Interviewer: How does a small protein grip an extended stretch of chain, with backbone groups that need hydrogen bonds and aromatic rings that need cover? That is the problem at this site on a phage head-tail connector protein from Bacillota.

The target: MLEDIKILLGIRDDKEDNILRIYIRKAITAIRYYLNNDKFTDEYIKDNFQDAIIELVSTAYRNKDNKNIKAYTEGKQSITYKDNTNFTITEDVANLLPMPYGRFF

The starting minibinder: GLSPDEKLALLRIRYNKANERDQILEQLREHMGVRESEARVDGNIISARARLPKDRPIYMPLPPGAVVVSIEPVPEQ

In silico complex, binder last:
């Protein structure tokens, strides 16, 4: 999966592997909370929902490079605006996932 | 009645769209054995009495954005 993400992002060395592994973990966590069922372990999500993980990681990676640079250039008002949108299960990502669950206890 | 490992609970689930209501009613029938005639729809809230395990959760598919508003125990008496 890491290698597939690097190919999609045009990354040819290993200098960002640690950051990408963190993004993968964050994507898996976001998917796990969205699905909201204990049967979806991190390993199950990693093995079965790779397209959703790739989409979340790719978005976060591109946002890091572009929006952080713009925000830094345009002043402090931009610093706070976009951490909230990374690793969010949008409609496009939700279409790559099964229906989530309600938990009744 | 209830087995010793079950409780009776009043479920309240909020939905946003009419197609979500129909999906939730189908899931209640499929996973909770709640017939449509036994569920009450009031505005955007579906209410139904269901048998739940006392000591573990039940998982039921719900449309994204639907919210379990409450799960209230119902006295057996």
């Amino acid at each position: 999966m890491l290698e597939d993400i690097k190919i999609l992002l045009g990354i040819r060395d290993d200098k960002e592997d640690n950051i990408l592994r963190i993004y993968i973990r964050k994507a898996i966590t976001a998917i796990r909370y969205y699905l909201n069922n204990d049967k979806f372990t991190d390993e199950y999500i990693k093995d079965n929902f790779q397209d959703a993980i790739i989409e979340l990681v790719s978005t976060a990676y591109r946002n890091k490079d572009n929006k952080n640079i713009k925000a830094y250039t345009e002043g402090k008002q931009s610093i706070t605006y976009k951490d909230n949108t990374n690793f969010t299960i949008t409609e496009d990502v939700a279409n790559l996932l099964p229906m989530p669950y309600g938990r009744f206890f | 009645g209830l087995s010793p490992d079950e409780k009776l609970a009043l479920l309240r689930i909020r939905y946003n769209k009419a197609n979500e209501r129909d999906q939730i009613l189908e899931q209640l029938r499929e996973h909770m054995g709640v017939r449509e005639s036994e569920a009450r729809v009031d505005g955007n809230i579906i209410s139904a009495r269901a048998r739940l395990p006392k000591d573990r959760p039940i998982y039921m598919p719900l449309p994204p954005g639907a919210v379990v508003v409450s799960i209230e125990p119902v006295p057996e008496q």

Designer: The starting design lays its fourth strand alongside the target's C-terminal residues and surrounds target Phe104 with nonpolar side chains. Every structure and outcome here is computed, with no assay behind it.

Interviewer: Take M32E, Y59G and L62I. Binder Met32 touches target Phe104; Tyr59 contacts target Asn36, Asn37 and Tyr101 and hydrogen-bonds to Asp38 and Arg103; Leu62 pairs with target Pro100's backbone. Is this variant predicted to bind better?

Designer: No, far worse, with no reliable binding arrangement. Losing the tyrosine ring and putting charge beside Phe104 are both plausible causes.

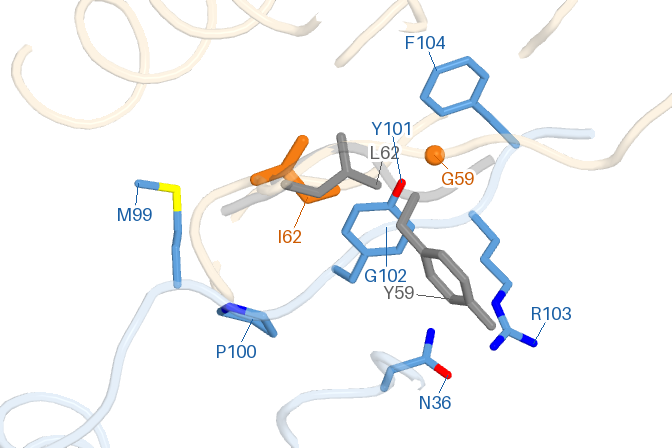
Y59G and L62I near target Asn36 and Pro100 to Phe104, with old side chains gray, new ones orange and target residues blue. In every panel, a dashed line is a polar contact in that particular model; the description keeps to bonds found in a majority of the models.

Interviewer: I only have budget for improvements. K54L and D55W change residues grazing target Phe105, and P61L replaces a proline against target Met99 and Tyr101. Do they qualify?

Designer: They don't; predicted binding drops sharply, leaving the placement uncertain. Pro61's rigid ring may hold the binding strand in shape.

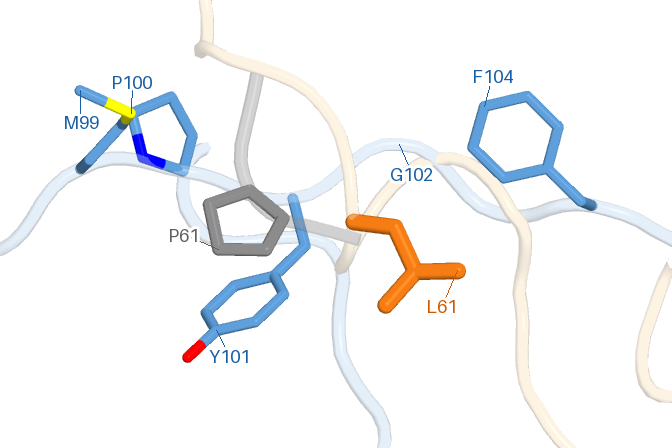
P61L beside target Met99 and Tyr101.

Interviewer: Would ordering Q23L, R56L, Y59N and L62F give me a better binder? Gln23 brushes target Met99, Arg56 brushes target Phe104 and Phe105, and the Tyr59 and Leu62 contacts are in play again.

Designer: No, a much worse one is predicted, without a dependable complex. Asparagine can hydrogen-bond but probably cannot span the surface tyrosine covers.

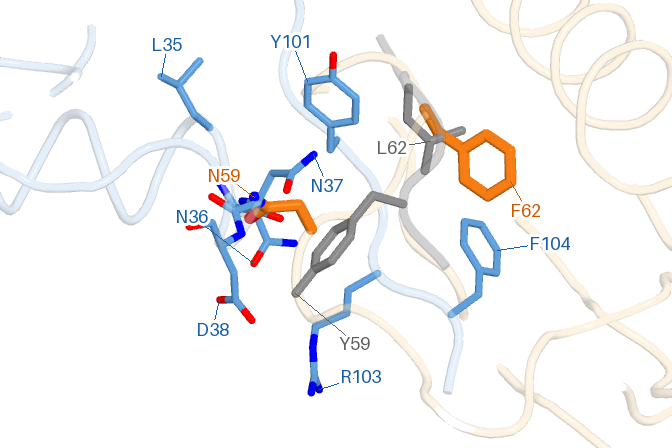
Y59N and L62F with target Asn36 to Asp38, Tyr101 and Arg103.

Interviewer: Do D55N, Y59H, P61R and I71A reduce affinity? Asp55 skims target Phe105, Tyr59 and Pro61 share target Tyr101, and Ile71 meets target Phe104.

Designer: Yes, predicted affinity falls steeply, and no clear fit emerges. Three interface side chains change together, so blame cannot be assigned.

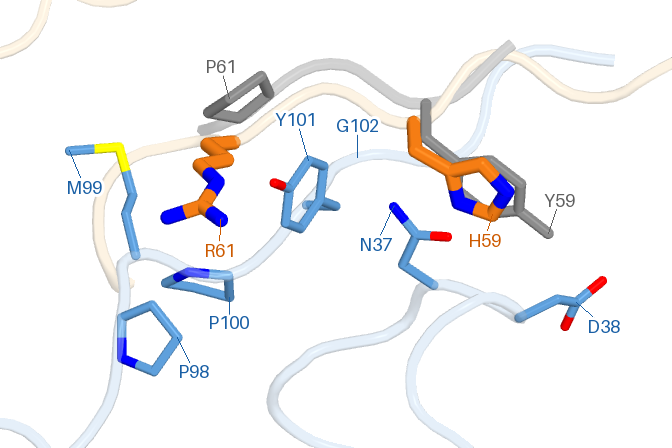
Y59H and P61R near target Asp38, Met99 and Tyr101.

Interviewer: Stronger or weaker with L52I, R56N, Y59F and L62E? Leu52 touches target Phe104, Arg56 is peripheral, Tyr59 bonds to target Asp38, and Leu62 covers target Gly102.

Designer: Much weaker in the prediction, with no trustworthy docking. Phenylalanine lacks tyrosine's hydroxyl, but glutamate in a nonpolar spot could equally explain it.

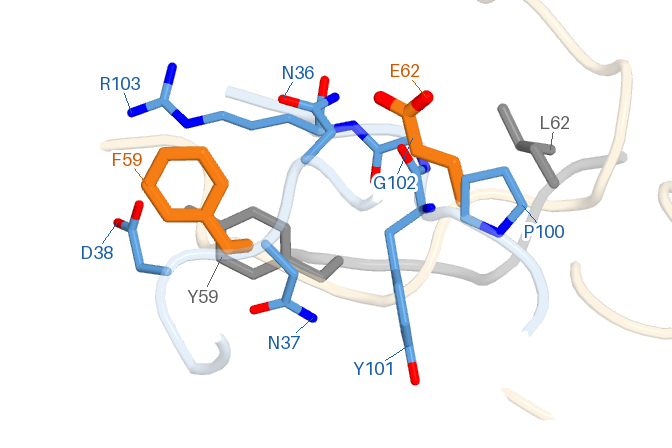
Y59F and L62E with target Asp38, Gly102 and Arg103.

Interviewer: Are K7L, L62I and V68I predicted to be better? Lys7 grazes target Phe105, Leu62 lies over target Gly102, and Val68 touches target Phe104.

Designer: No, comparable, so the start remains the working design. Leu7 rests on Phe105, Ile62 keeps the leucine's contacts, and Ile68 adds Gly102. Binder residues 52, 57 and 59 lose contacts, perhaps cancelling the gains.

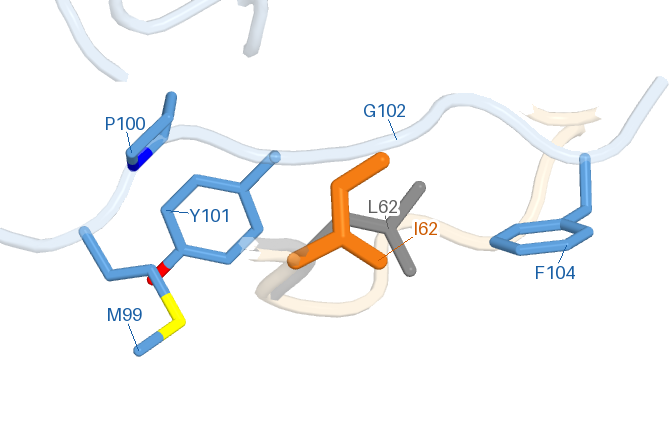
L62I near target Pro100 and Gly102.

Interviewer: Do L11N, M60L and P64K earn my budget? Leu11 and Met60 touch target Phe104, Met60 also pairs with target Gly102's backbone, and Pro64 meets target Tyr34 and Pro100.

Designer: They don't; computed binding goes far down and the binder finds no definite position. Polar side chains at 11 and 64 probably suit those ring contacts poorly.

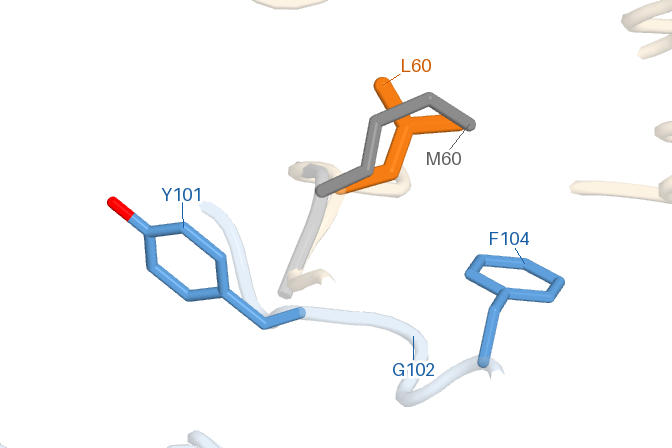
M60L beside target Gly102 and Phe104.

Interviewer: Would L11W, R56D, M60P and I71Q be a better order? Leu11, Met60 and Ile71 surround target Phe104, which Arg56 only skims.

Designer: No, the prediction is far worse and yields no credible complex. Proline has no backbone NH for strand pairing, and tryptophan may crowd the pocket.

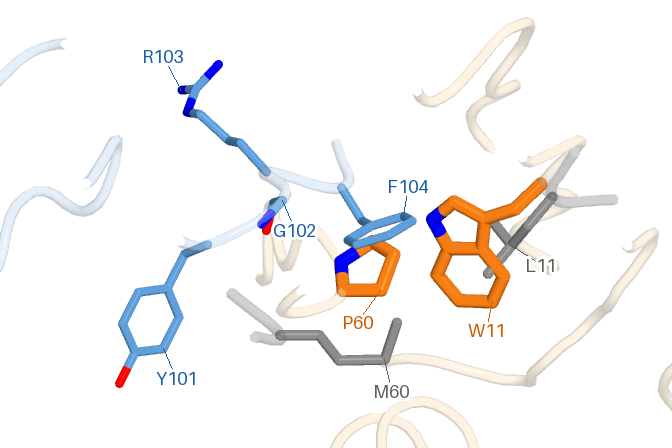
M60P and L11W near target Gly102 and Phe104.

Interviewer: Do L52F, D55T and L62A reduce affinity? The old residues touch target Phe104, Phe105 (lightly) and Pro100 with Gly102, respectively.

Designer: Yes, greatly, as modelled, and the placement is unresolved. Alanine may cover too little, or Phe52 may take too much room.

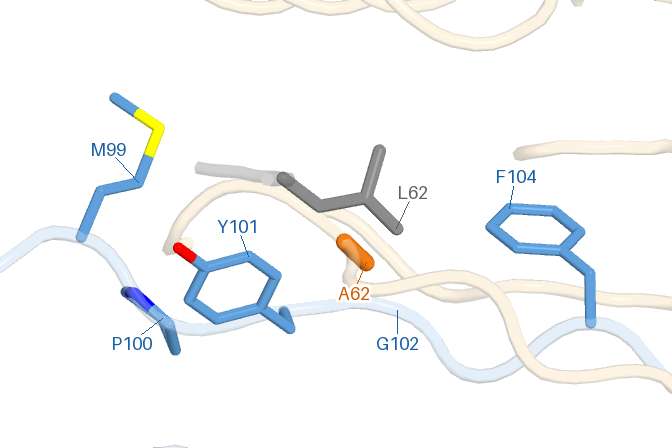
L62A near target Pro100 and Gly102.

Interviewer: Stronger or weaker with R56F, P57Q, I58F and V68Y? Arg56 is at the fringe, Pro57 touches target Arg103 and Phe105, Ile58 pairs with target Phe104's backbone, and Val68 packs against that residue.

Designer: Predicted far weaker, with no convincing fit. Three added aromatic rings could overfill the site.

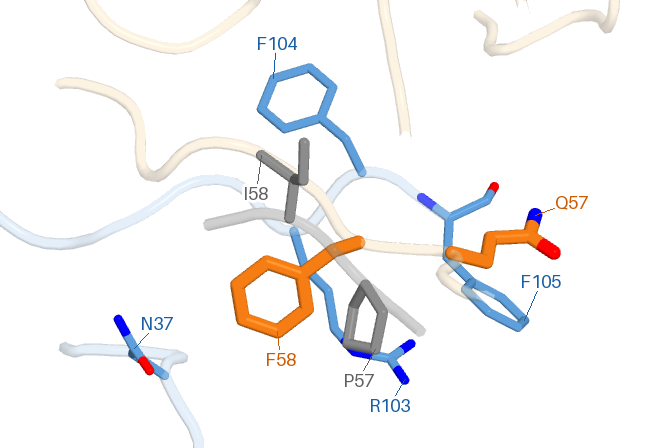
I58F and P57Q with target Arg103 to Phe105.

Interviewer: Are I13V, M60A and L62I predicted to be better? Ile13 and Met60 contact target Phe104, and Leu62 contacts target Gly102.

Designer: No, far worse, with the binder's position in doubt. Ile62 is tolerated in an earlier variant, so suspicion falls on trimming the two side chains around Phe104.

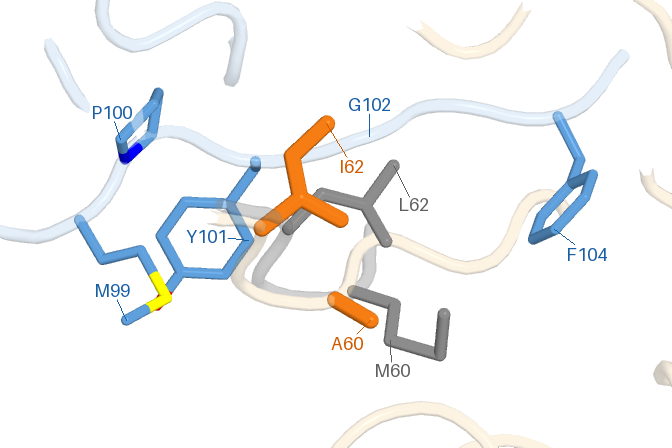
L62I and M60A near target Gly102 and Phe104.

Interviewer: Do I58T, L62V and V68I qualify for the budget? Ile58 and Leu62 make backbone bonds to target Phe104 and Pro100, and Val68 touches Phe104.

Designer: They qualify; predicted binding goes up, and this becomes the working design. Both backbone bonds survive. Val62 trades target Gly102 for Phe104, Ile68 touches both, and binder Gln23 and Pro63 settle against target Met99, though Tyr59 packs less against target Asp38. Ile68 appeared earlier without a net gain, so the combination may matter; threonine and valine both favor extended backbones.

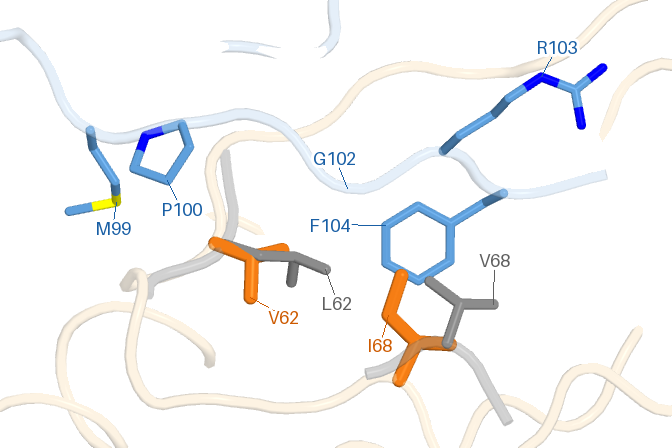
L62V and V68I with target Pro100, Gly102 and Phe104.

Interviewer: Would adding K7F, Q27N, R35P and I71Q give me a better binder? Lys7 grazes target Phe105, Ile71 touches target Phe104, and binder Gln27 and Arg35 have no stable contacts.

Designer: Yes, a better one is predicted, and all four carry forward. Phe7 packs against Phe105, as do binder Ala9 and Leu52, the latter leaving Phe104; Pro57 lets go of Phe105. Gln71 touches both rings and hydrogen-bonds to Phe105's backbone. Asn27 just reaches target Met99, while Pro35 makes no steady contact. Better enclosure of Phe105 is the likely reason, though no substitution is isolated.

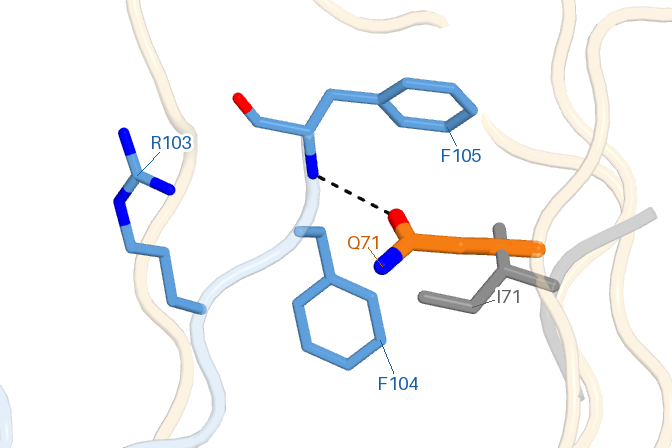
I71Q beside target Phe104 and Phe105.

Interviewer: Do M32L, G65D and V67E reduce affinity? Only Met32 holds a target contact, with Phe104.

Designer: No, predicted affinity stays about level, and the working design stands. Leu32 hardly reaches Phe104, binder Ile13 and Val62 lose it, and the new acids stay clear. The contacts don't explain why this costs so little.

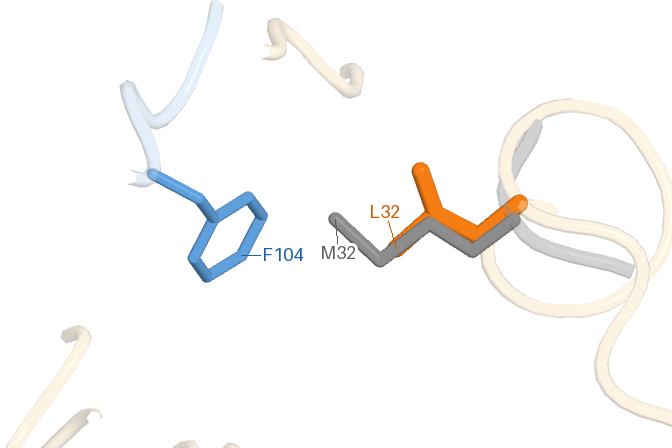
M32L beside target Phe104.

Interviewer: Stronger or weaker with S3E, N19E and R29L, none replacing a lasting target contact?

Designer: Neither; predicted binding is equivalent, so they are not kept. The new residues also stay off the interface, which probably explains it.

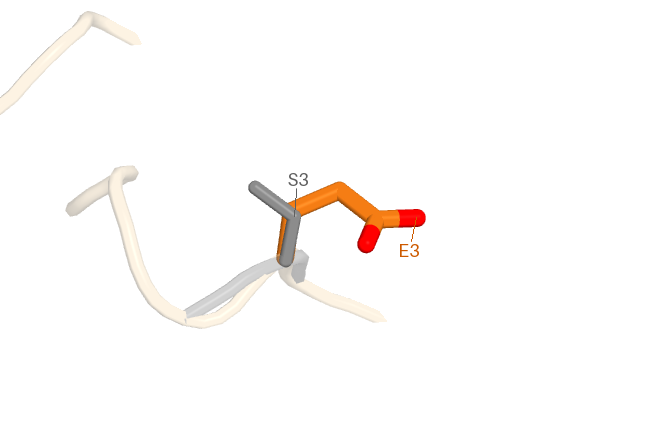
S3E, with no target residue close enough to draw.

Interviewer: Are F7K, L11V, M32F and I68V predicted to be better? Phe7 rests on target Phe105, and the others contact target Phe104.

Designer: No, worse. Lys7 bonds to Phe105's backbone, but residues 7, 9 and 52 stop packing there. The other three replacements still touch Phe104, which loses Val62 and regains Leu52. Uncovering Phe105 may outweigh the new bond.

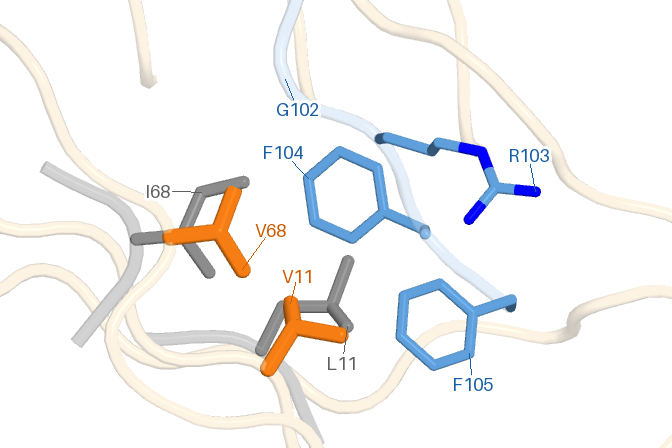
I68V and L11V with target Gly102 and Phe104.

Interviewer: Do V62L, I68V and P73T merit the budget? Val62 and Ile68 each cover target Gly102 and Phe104, and Pro73 touches target Phe105.

Designer: They don't; predicted binding goes down. Leu62 loses Phe104, Val68 loses Gly102, and Thr73 leaves the interface. Binder Ala9, Ile13 and Leu52 also lose contacts, though Pro57 regains one. Packing around both rings seems looser.

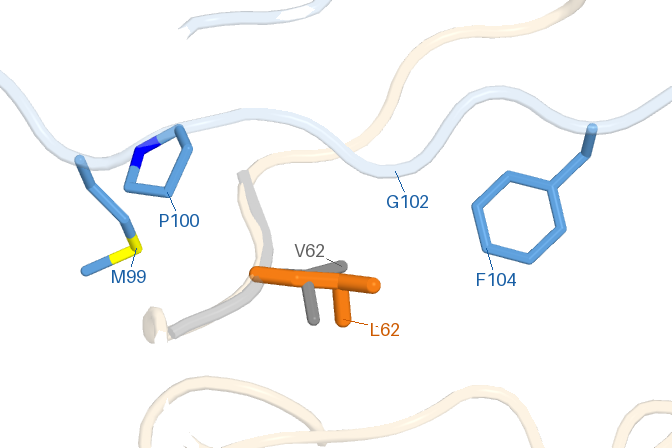
V62L near target Gly102 and Phe104.

Interviewer: Would F7K, T58V and V62M be a better order? Phe7 touches target Phe105, while Thr58 and Val62 pair with the target backbone.

Designer: No, a worse binder is predicted. Val58 and Met62 preserve their predecessors' contacts, and Lys7 again bonds to Phe105's backbone. But Phe105 loses packing from residues 7, 9 and 71, and binder Pro63 leaves target Met99. Both F7K variants decline, which suggests the ring matters.

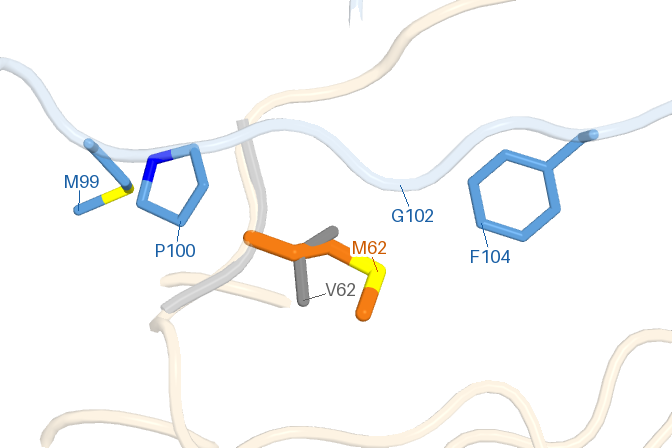
V62M near target Pro100, Gly102 and Phe104.

Interviewer: Which design comes out best overall?

Designer: The one with K7F, Q27N, R35P, I58T, L62V, V68I and I71Q, predicted to bind far better than the start through a confidently modelled interface.

Its sequence: GLSPDEFLALLRIRYNKANERDQILENLREHMGVPESEARVDGNIISARARLPKDRPTYMPVPPGAVIVSQEPVPEQ

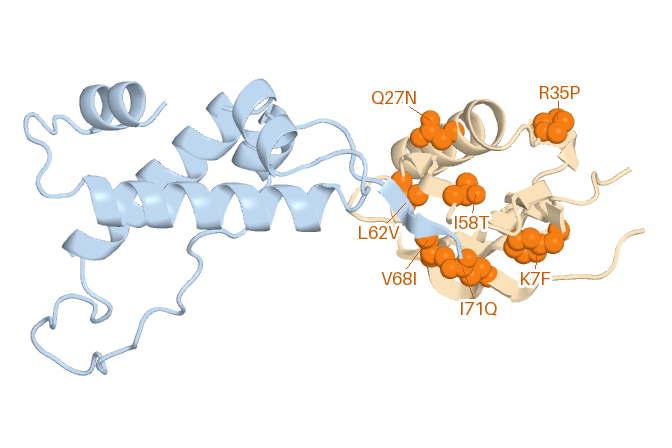
The final complex, target pale blue and binder pale orange, with side chains that differ from the start as orange spheres.

Interviewer: What does this target want from a binder?

Designer: The predictions favor backbone pairing from binder positions 58, 60 and 62 to target Phe104, Gly102 and Pro100, with threonine at 58 and compact valine at 62. They favor keeping Tyr59 against the target's polar loop and prolines at 61 and 64. Target Phe104 suits a nonpolar pocket of Leu11, Ile13, Met32, Met60, Val62 and Ile68. Target Phe105 suits an aromatic ring at 7, backed by Ala9, Leu52 and Pro73, with Gln71 bonding to its backbone.

They argue against replacing Tyr59, Met60 or Pro61, and against charge or much extra bulk around Phe104. Since substitutions always come in groups, these preferences are inferences about each position.